Side chains at the interface of a nanobody and a Phytohabitans DUF3558 protein

A glutamate on a helix is the landmark of this site, and the starting nanobody curls its CDR2 loop around it. The target is a DUF3558 domain-containing protein from Phytohabitans.

Target sequence: MCQLLDYVLIERIVGVKFDVAAAQKVDKTYTCAVQSMGAPRPDILLSVTVTTADAEVFQEELIPEGGAAVKGLGKAAYRQIRGAGGSAGPGVEVGWLTADARLIVLRYTFAAGQPRSAADALAPKLVELAKEINQTSV

Starting nanobody: QVQLVESGGGLVQPGGRLRLSCAASGFTFSEVHMQWYRQSPGTERELVAAIYKKKGTTDYGDSVKGRFTISRDNAKTTVYLEMNSLKPEDTATYYCSALEIPTLYWGRGTQVTVSS

Folding the sequences together gives this model.
């Protein structure tokens, strides 16, 4: 299940080493989180769920507030800079609709105290990672 | 804490109708997409219907299109599934689900049995 989140690929693209993964699957809904041992942040969350949404519904309904459309990723995609909250720092979310009716969400969350500018700088890298995940997803 | 509580299931004859309700709490109801799934023993859970938060667009699985209607009442924080022209193959546990991306929340389910 967490094979879509290859540690070597993540380090190459994002520049952060991860070495602990946890997965949960309920029927066709899949969630995977990765982090470094002993450190709950930063982390990456990958969520895959089924959907009946087409690209039009995705563009009209599923892009979150403040999200921007992303070209070249699935049938439709967005990226969003997320603000810090609670015990977490800012984050970046990339969500996209696959050709086979799945909604995939990739989220990177920084540790508390990291500036929003870190998330801004990460955003294009996380989009690149999402494109690699989409090419290898089954 | 999020709670999704389904009701309205039961035993019904083929051709009959049922209305399922899902009372939701623990999040801002207008900010989530609501869905119904179903699962028969030995099968995978399948999406039945979805109703989206922004424009209220609805989508349906092919096997229920034209027979089922999903709706939501934001004031009552409730989603409904109106089930008409029921068939034996509609027999399943029906689950309410809330999608607050990236998290998918689940109710405990309500049983619908369609038998002659």
């Amino acid at each position: 299940m967490c094979q879509l989140l290859d540690y070597v690929l993540i380090e190459r693209i994002v520049g952060v080493k991860f070495d602990v993964a946890a997965a949960q699957k309920v029927d066709k809904t899949y969630t995977c989180a990765v982090q470094s041992m002993g450190a709950p942040r930063p982390d990456i969350l990958l969520s895959v769920t089924v959907t009946t949404a087409d690209a039009e519904v995705f563009q009209e309904e599923l892009i979150p507030e403040g999200g921007a459309a992303v070209k070249g990723l699935g049938k439709a995609a967005y990226r969003q800079i997320r603000g810090a909250g609670g015990s977490a720092g800012p984050g970046v979310e990339v969500g996209w609709l696959t050709a086979d009716a799945r909604l995939i969400v990739l989220r990177y969350t920084f540790a508390a105290g990291q500036p929003r500018s870190a998330a801004d700088a990460l955003a294009p890298k996380l989009v690149e990672l999402a494109k690699e995940i989409n090419q290898t997803s089954v | 804490q999020v709670q999704l509580v389904e009701s309205g299931g039961g035993l019904v004859q083929p051709g009959g109708r049922l209305r399922l309700s899902c009372a939701a709490s623990g999040f801002t109801f207008s900010e989530v997409h609501m869905q119904w799934y179903r699962q028969s023993p030995g099968t995978e859970r399948e999406l039945v219907a979805a109703i989206y938060k922004k424009k209220g667009t609805t989508d349906y699985g092919d096997s229920v299109k034209g027979r089922f209607t999903i709706s939501r009442d934001n004031a009552k924080t409730t989603v409904y599934l109106e089930m008409n022209s029921l068939k034996p193959e509609d027999t399943a546990t029906y689950y309410c689900s809330a999608l607050e991306i990236p998290t998918l929340y689940w109710g405990r389910g309500t049983q619908v049995t369609v038998s002659s």

Nothing here is measured in a lab: both the structures and the effect of each swap are computed predictions. Numbering runs sequentially along each chain and follows no antibody scheme.

That glutamate is target E61, which makes backbone hydrogen bonds with binder residues 54 to 57. Around it the target offers acidic E56 and E60 and hydrophobic V57 and L62. CDR3 lies on the target strands bearing S47, L103 and V105, while the framework meets a target loop at D27 and K28.

Trial 1. M34L+K53Y changes a CDR1 methionine with no steady target contact and a CDR2 lysine that only grazes target E61. Following these swaps, the nanobody is predicted to bind more strongly, and it becomes the working design. L34 still makes no steady contact, and Y53 only brushes E61. Elsewhere, binder H33, L99 and P102 gain packing against target E61, L103 and S47 respectively, while P102 leaves target R107 and binder R45 loses its salt bridge to target D27. The benefit may be indirect, and neither swap can be credited alone.

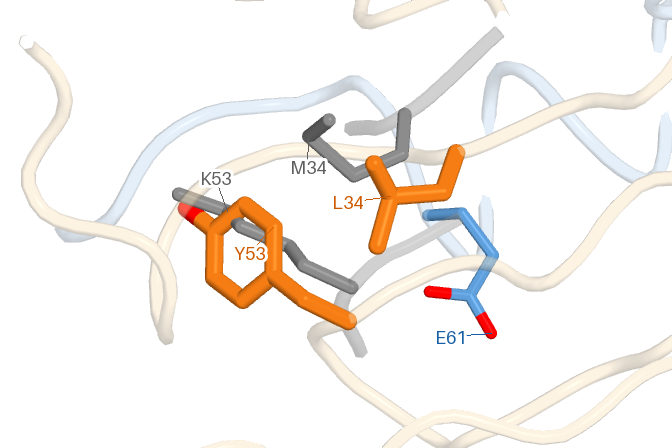
K53Y and M34L with target E61, showing old side chains in gray, new ones in orange and target residues in blue. Each close-up shows one of several predicted models, with close polar atoms joined by dashes; some don't hold up in repeat predictions, and the text doesn't count them.

Trial 2. In Y52V+T57D+I101F, the outgoing tyrosine rests on target V57, E61 and L62, the threonine hydrogen-bonds to E61, and the isoleucine touches target L62 and L103. The swaps severely compromise predicted affinity, and no reliable pose emerges. An aspartate beside E61 could be repelled, though altered packing at the other positions may matter as much.

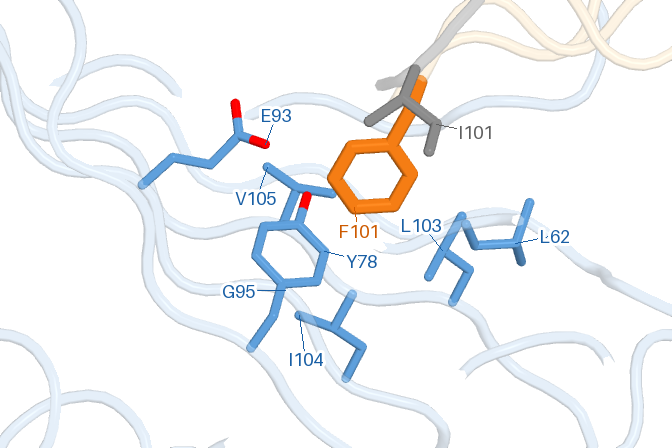
I101F overlaid on the working design's pose, with target residues including L62, L103 and V105.

Trial 3. Y52K+I101L+P102I replaces the tyrosine on the target helix, the isoleucine on target L62 and L103, and the proline against target S47 and V105. The modelled interface is plausibly far less stable. The nanobody cannot be placed with confidence, but I suspect that lysine suits the hydrophobic patch poorly, or that CDR3 needs the proline's rigidity.

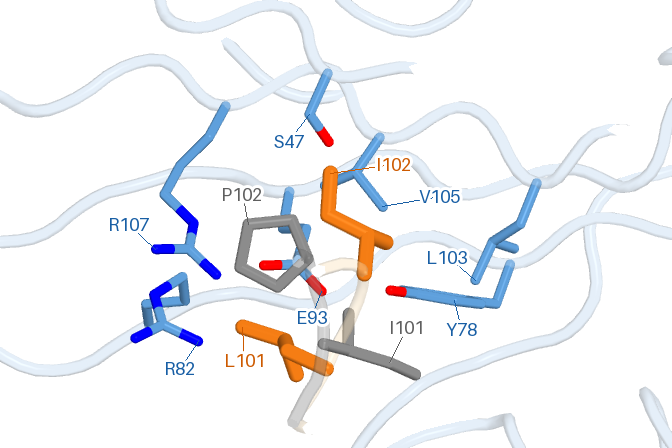
P102I and I101L overlaid on the working design's pose, near target S47, L103, V105 and R107.

Trial 4. K55R+G56I alters two residues that make backbone hydrogen bonds to target E61, with the lysine also leaning on target E60. With these swaps, the nanobody is expected to bind much more weakly. Its position is uncertain. Arginine preserves the charge, so the likelier cause is a branched side chain in a turn that may need glycine's backbone freedom.

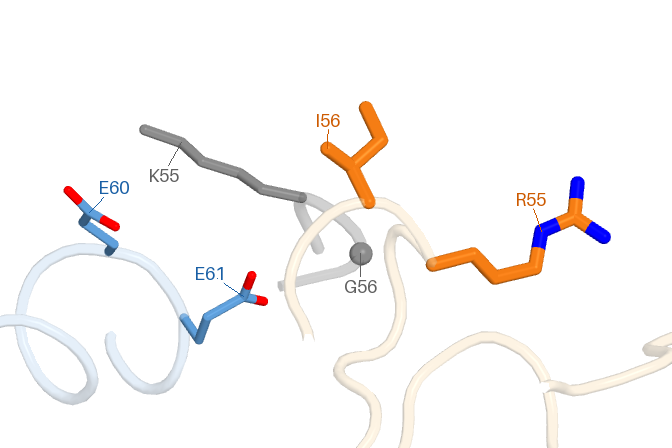
K55R and G56I overlaid on the working design's pose, beside target E60 and E61.

Trial 5. I101R+P102D+L104R puts charges into CDR3. The isoleucine touches target L62 and L103, the proline target S47 and V105, and the leucine target T49, with a backbone hydrogen bond to target T29. The combination sharply reduces computed affinity and leaves no trustworthy pose. Burying charges against this largely uncharged surface probably costs too much in lost hydration.

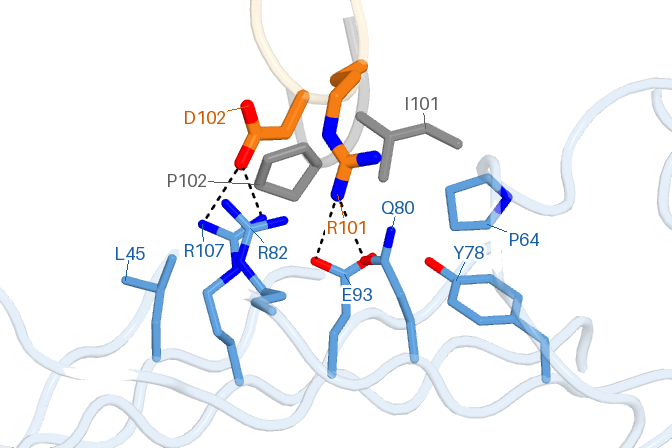
I101R and P102D with target residues including L45, R82, E93 and R107.

Trial 6. Y53F+T57R+L99W replaces a tyrosine that grazes target E61, a threonine hydrogen-bonded to it, and a leucine touching only target L103. The predicted interface is plausibly far more stable, and this becomes the working design. R57 keeps the backbone bond to E61, lies against target V57 and E61, and forms salt bridges with target E56 and E60. W99 spreads across target T49, T51, L62 and L103, while F53 stays peripheral. Binder Y37 gains target K28 and binder R45 regains its bridge to target D27, although contact with target T52 and the backbone bond to target T29 are lost. Charge pairing and broader packing probably both help, but the trial does not separate them.

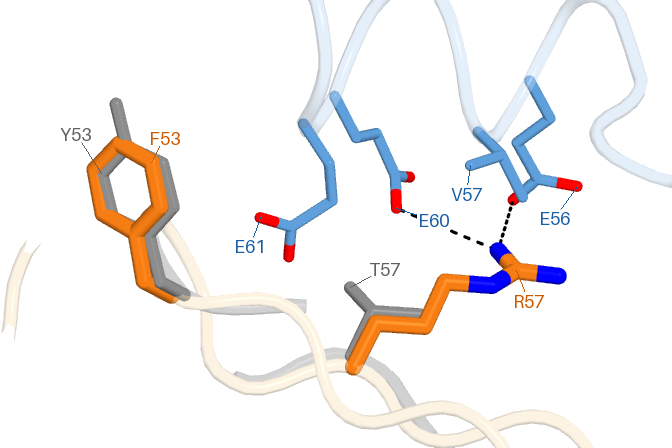
T57R and Y53F with target E56, V57, E60 and E61.

Trial 7. Y52I+K55D+P102I changes the tyrosine on target V57, E61 and L62, the lysine backbone-bonded to E61, and the proline on target S47 and V105. Following these swaps, predicted binding is much weaker. The nanobody adopts a different pose, where I52 and D55 have no steady partners and I102 touches target L45. Losing the ring and bringing an acid toward the acidic helix may together dislodge CDR2.

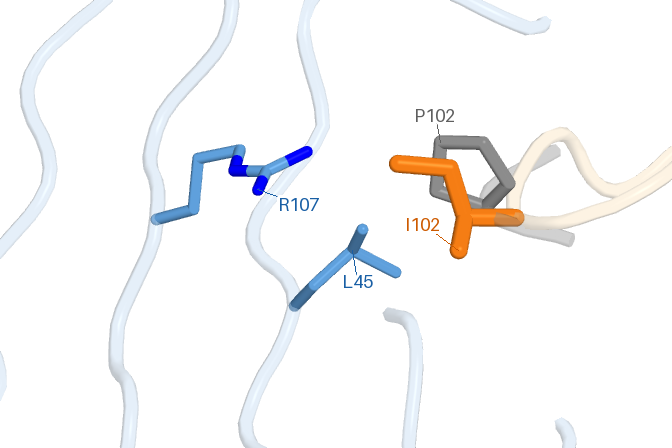
P102I with target L45 and R107, the working design superposed on the variant's pose.

Trial 8. F53Y+R57Q exchanges the phenylalanine skimming target E61 and the arginine bridging target E56 and E60. The pair compromises predicted affinity. Q57 hydrogen-bonds to target E60 and E61 but cannot form salt bridges, and binder P102 loses its backbone bond to target S47. Since either ring at 53 hardly meets the target, the missing positive charge is the likelier explanation.

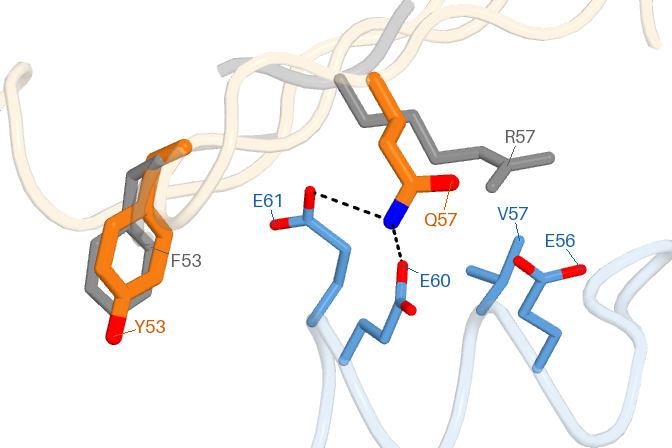
R57Q and F53Y with target E56, V57, E60 and E61.

Trial 9. K55N+W99T replaces the lysine backbone-bonded to target E61 and the tryptophan covering target T49, T51, L62 and L103. The computed interface is plausibly much less stable, with no dependable pose. Threonine seems too small to span that patch, though the asparagine may contribute.

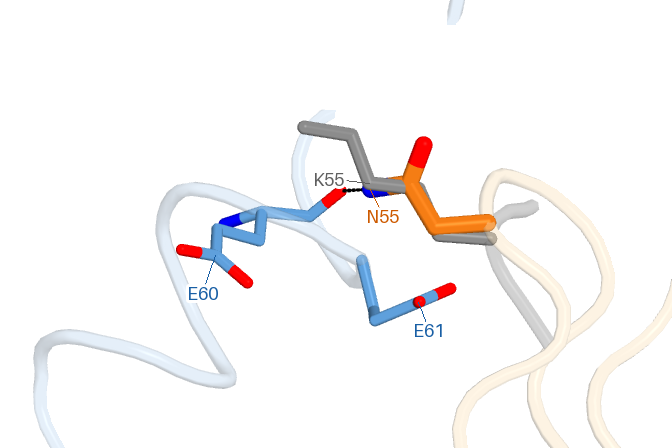
K55N with target E60 and E61.

Trial 10. Y52F+L104I removes the hydroxyl from the tyrosine on target V57, E61 and L62, and moves the branch point of the leucine that now touches target K28. The resulting nanobody is predicted to bind far more weakly. F52 keeps the same partners, but I104 only skims target T29 and T49, and binder Y37, R45 and W106 lose contacts with K28. That points toward position 104 unsettling the framework contacts, without excluding a role for the hydroxyl.

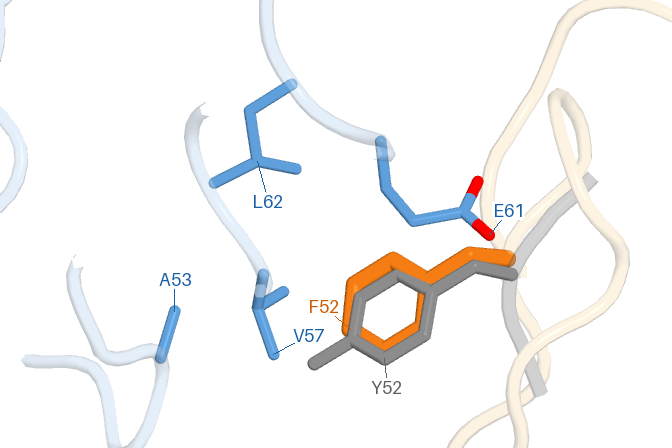
Y52F with target A53, V57, E61 and L62.

Trial 11. Y52S+I101Q puts polar side chains in place of the tyrosine on the target helix and the isoleucine on target L62 and L103. The swaps greatly reduce expected affinity, and the pose is unresolved. Both original residues touch L62, so the loss of hydrophobic cover there is a reasonable explanation.

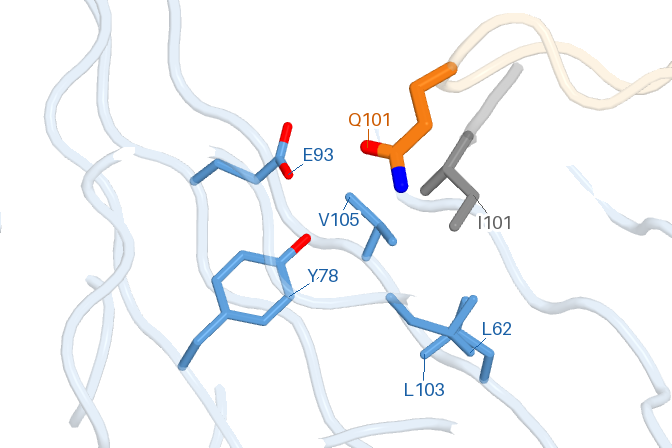
I101Q overlaid on the working design's pose, with target L62, Y78, E93, L103 and V105.

Trial 12. Y52E+R57D replaces the tyrosine against target V57, E61 and L62 and the arginine paired with target E56 and E60. The modelled interface is plausibly far less stable. The nanobody sits differently, and neither new residue holds a steady contact. Repulsion from the helix's glutamates is the natural reading.

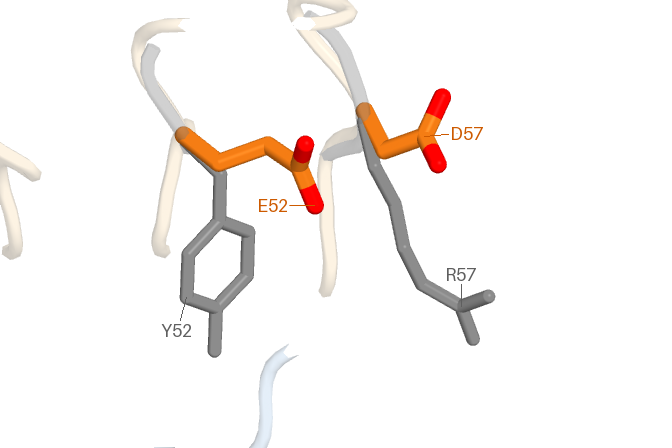
R57D and Y52E, with the working design superposed on the variant's pose and no target residue drawn.

Trial 13. K55G+W99L+L104Q changes the lysine at target E61, the tryptophan over target T49, T51, L62 and L103, and the leucine on target K28. After these swaps, computed binding is much weaker. G55 retains the backbone bond, L99 reaches only L103, and Q104 makes a backbone bond to target T29. Binder Y37 shifts from K28 to target T52, and binder R45 ends up near the like charge of K28. Reduced packing and disturbed framework contacts probably share the blame.

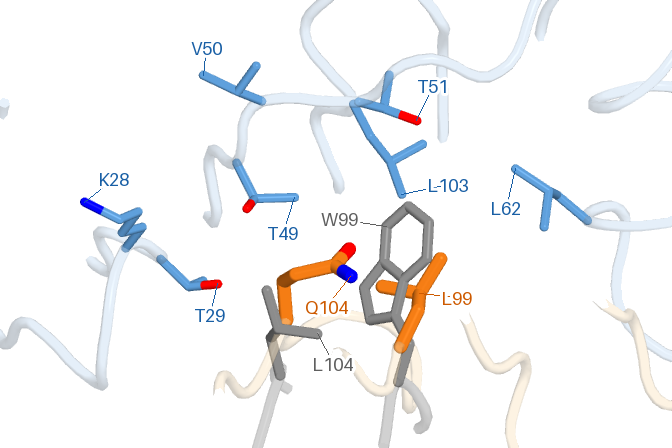
W99L and L104Q with target residues including K28, T29, T49, T51, L62 and L103.

Trial 14. T28D+K55P alters a CDR1 threonine without steady target contact and the lysine backbone-bonded to target E61. The pair severely compromises predicted affinity, and no convincing pose remains. Proline lacks an amide hydrogen and restricts the backbone, so it may break the turn around E61.

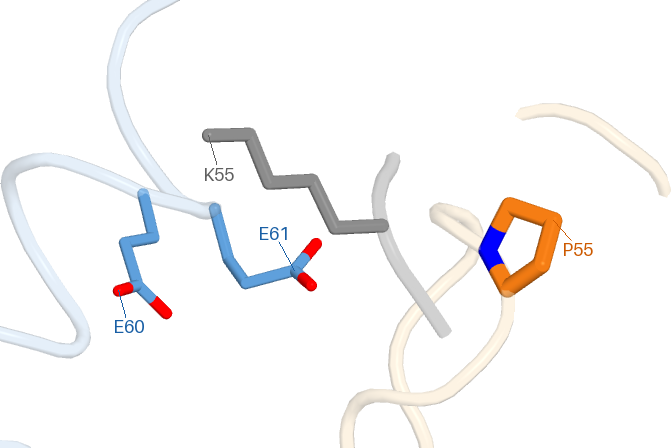
K55P overlaid on the working design's pose, beside target E60 and E61.

Trial 15. R57T+W99F exchanges the arginine bridging target E56 and E60 and the tryptophan spanning target T49, T51, L62 and L103. The predicted interface is plausibly much less stable. T57 hydrogen-bonds to target E61 without the salt bridges, F99 touches only L103, and binder G56 loses its backbone bond to E61. Phenylalanine covers no more partners than leucine does, suggesting that reach matters at 99 beyond aromatic character.

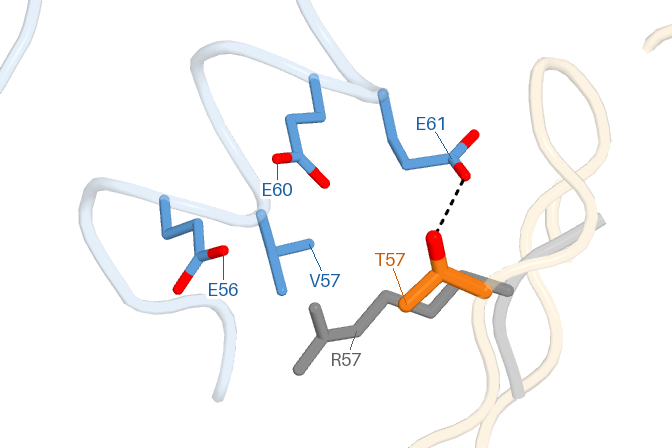
R57T with target E56, V57, E60 and E61.

Trial 16. W99F+I101F places phenylalanines at two CDR3 positions that both rest on target L62 and L103. The swaps sharply lower computed affinity, and the nanobody's placement is uncertain. The ring may be too small at 99 and too bulky at 101, but there are no reliable contacts to settle it.

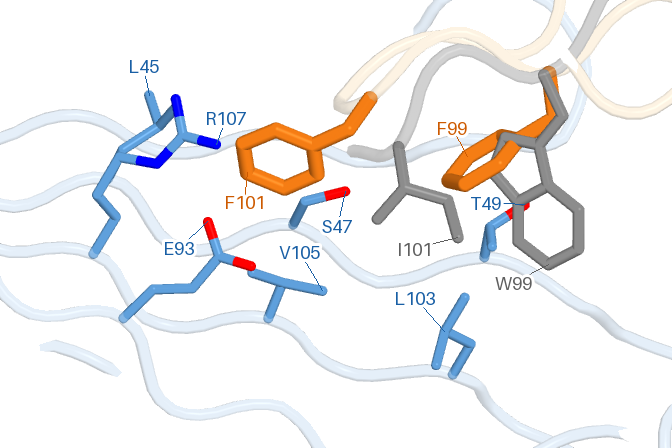
I101F and W99F with target residues including S47, T49, L103 and V105.

The best design overall comes from trial 6 and carries M34L+K53F+T57R+L99W relative to the start. Its interface is confidently modelled, and its predicted binding is far stronger than the starting nanobody's.

Final nanobody: QVQLVESGGGLVQPGGRLRLSCAASGFTFSEVHLQWYRQSPGTERELVAAIYFKKGRTDYGDSVKGRFTISRDNAKTTVYLEMNSLKPEDTATYYCSAWEIPTLYWGRGTQVTVSS

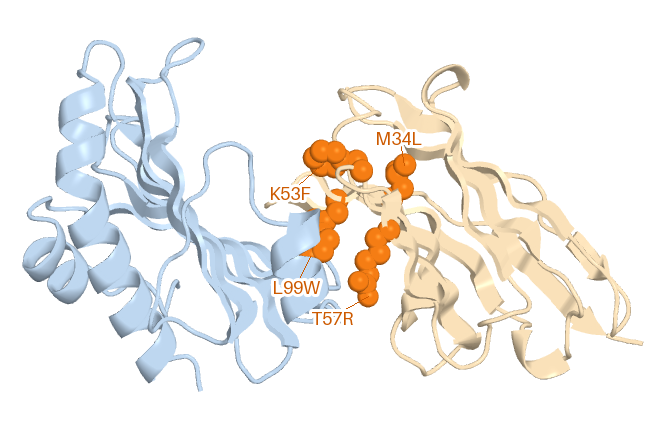
The final complex, with the target in pale blue, the binder in pale orange and side chains that differ from the start as orange spheres.

At the helix, the predictions favor a CDR2 that holds target E61 through backbone hydrogen bonds from positions 54 to 57, with glycine retained at 56. They favor arginine at binder 57 to pair with target E56 and E60, and tyrosine at binder 52 to cover target V57 and L62. In CDR3 they favor tryptophan at 99, which reaches from the target's strands to its helix, supported by isoleucine at 101 and proline at 102. Binder L104 joins framework Y37, R45 and W106 around target D27 and K28.

They disfavor acids at binder 52, 55 or 57, proline or added bulk in the CDR2 turn, smaller side chains at 99, and charges at 101, 102 and 104. Even conservative swaps of the packing residues fare poorly. Because every trial combines swaps, each preference for a single position remains an inference.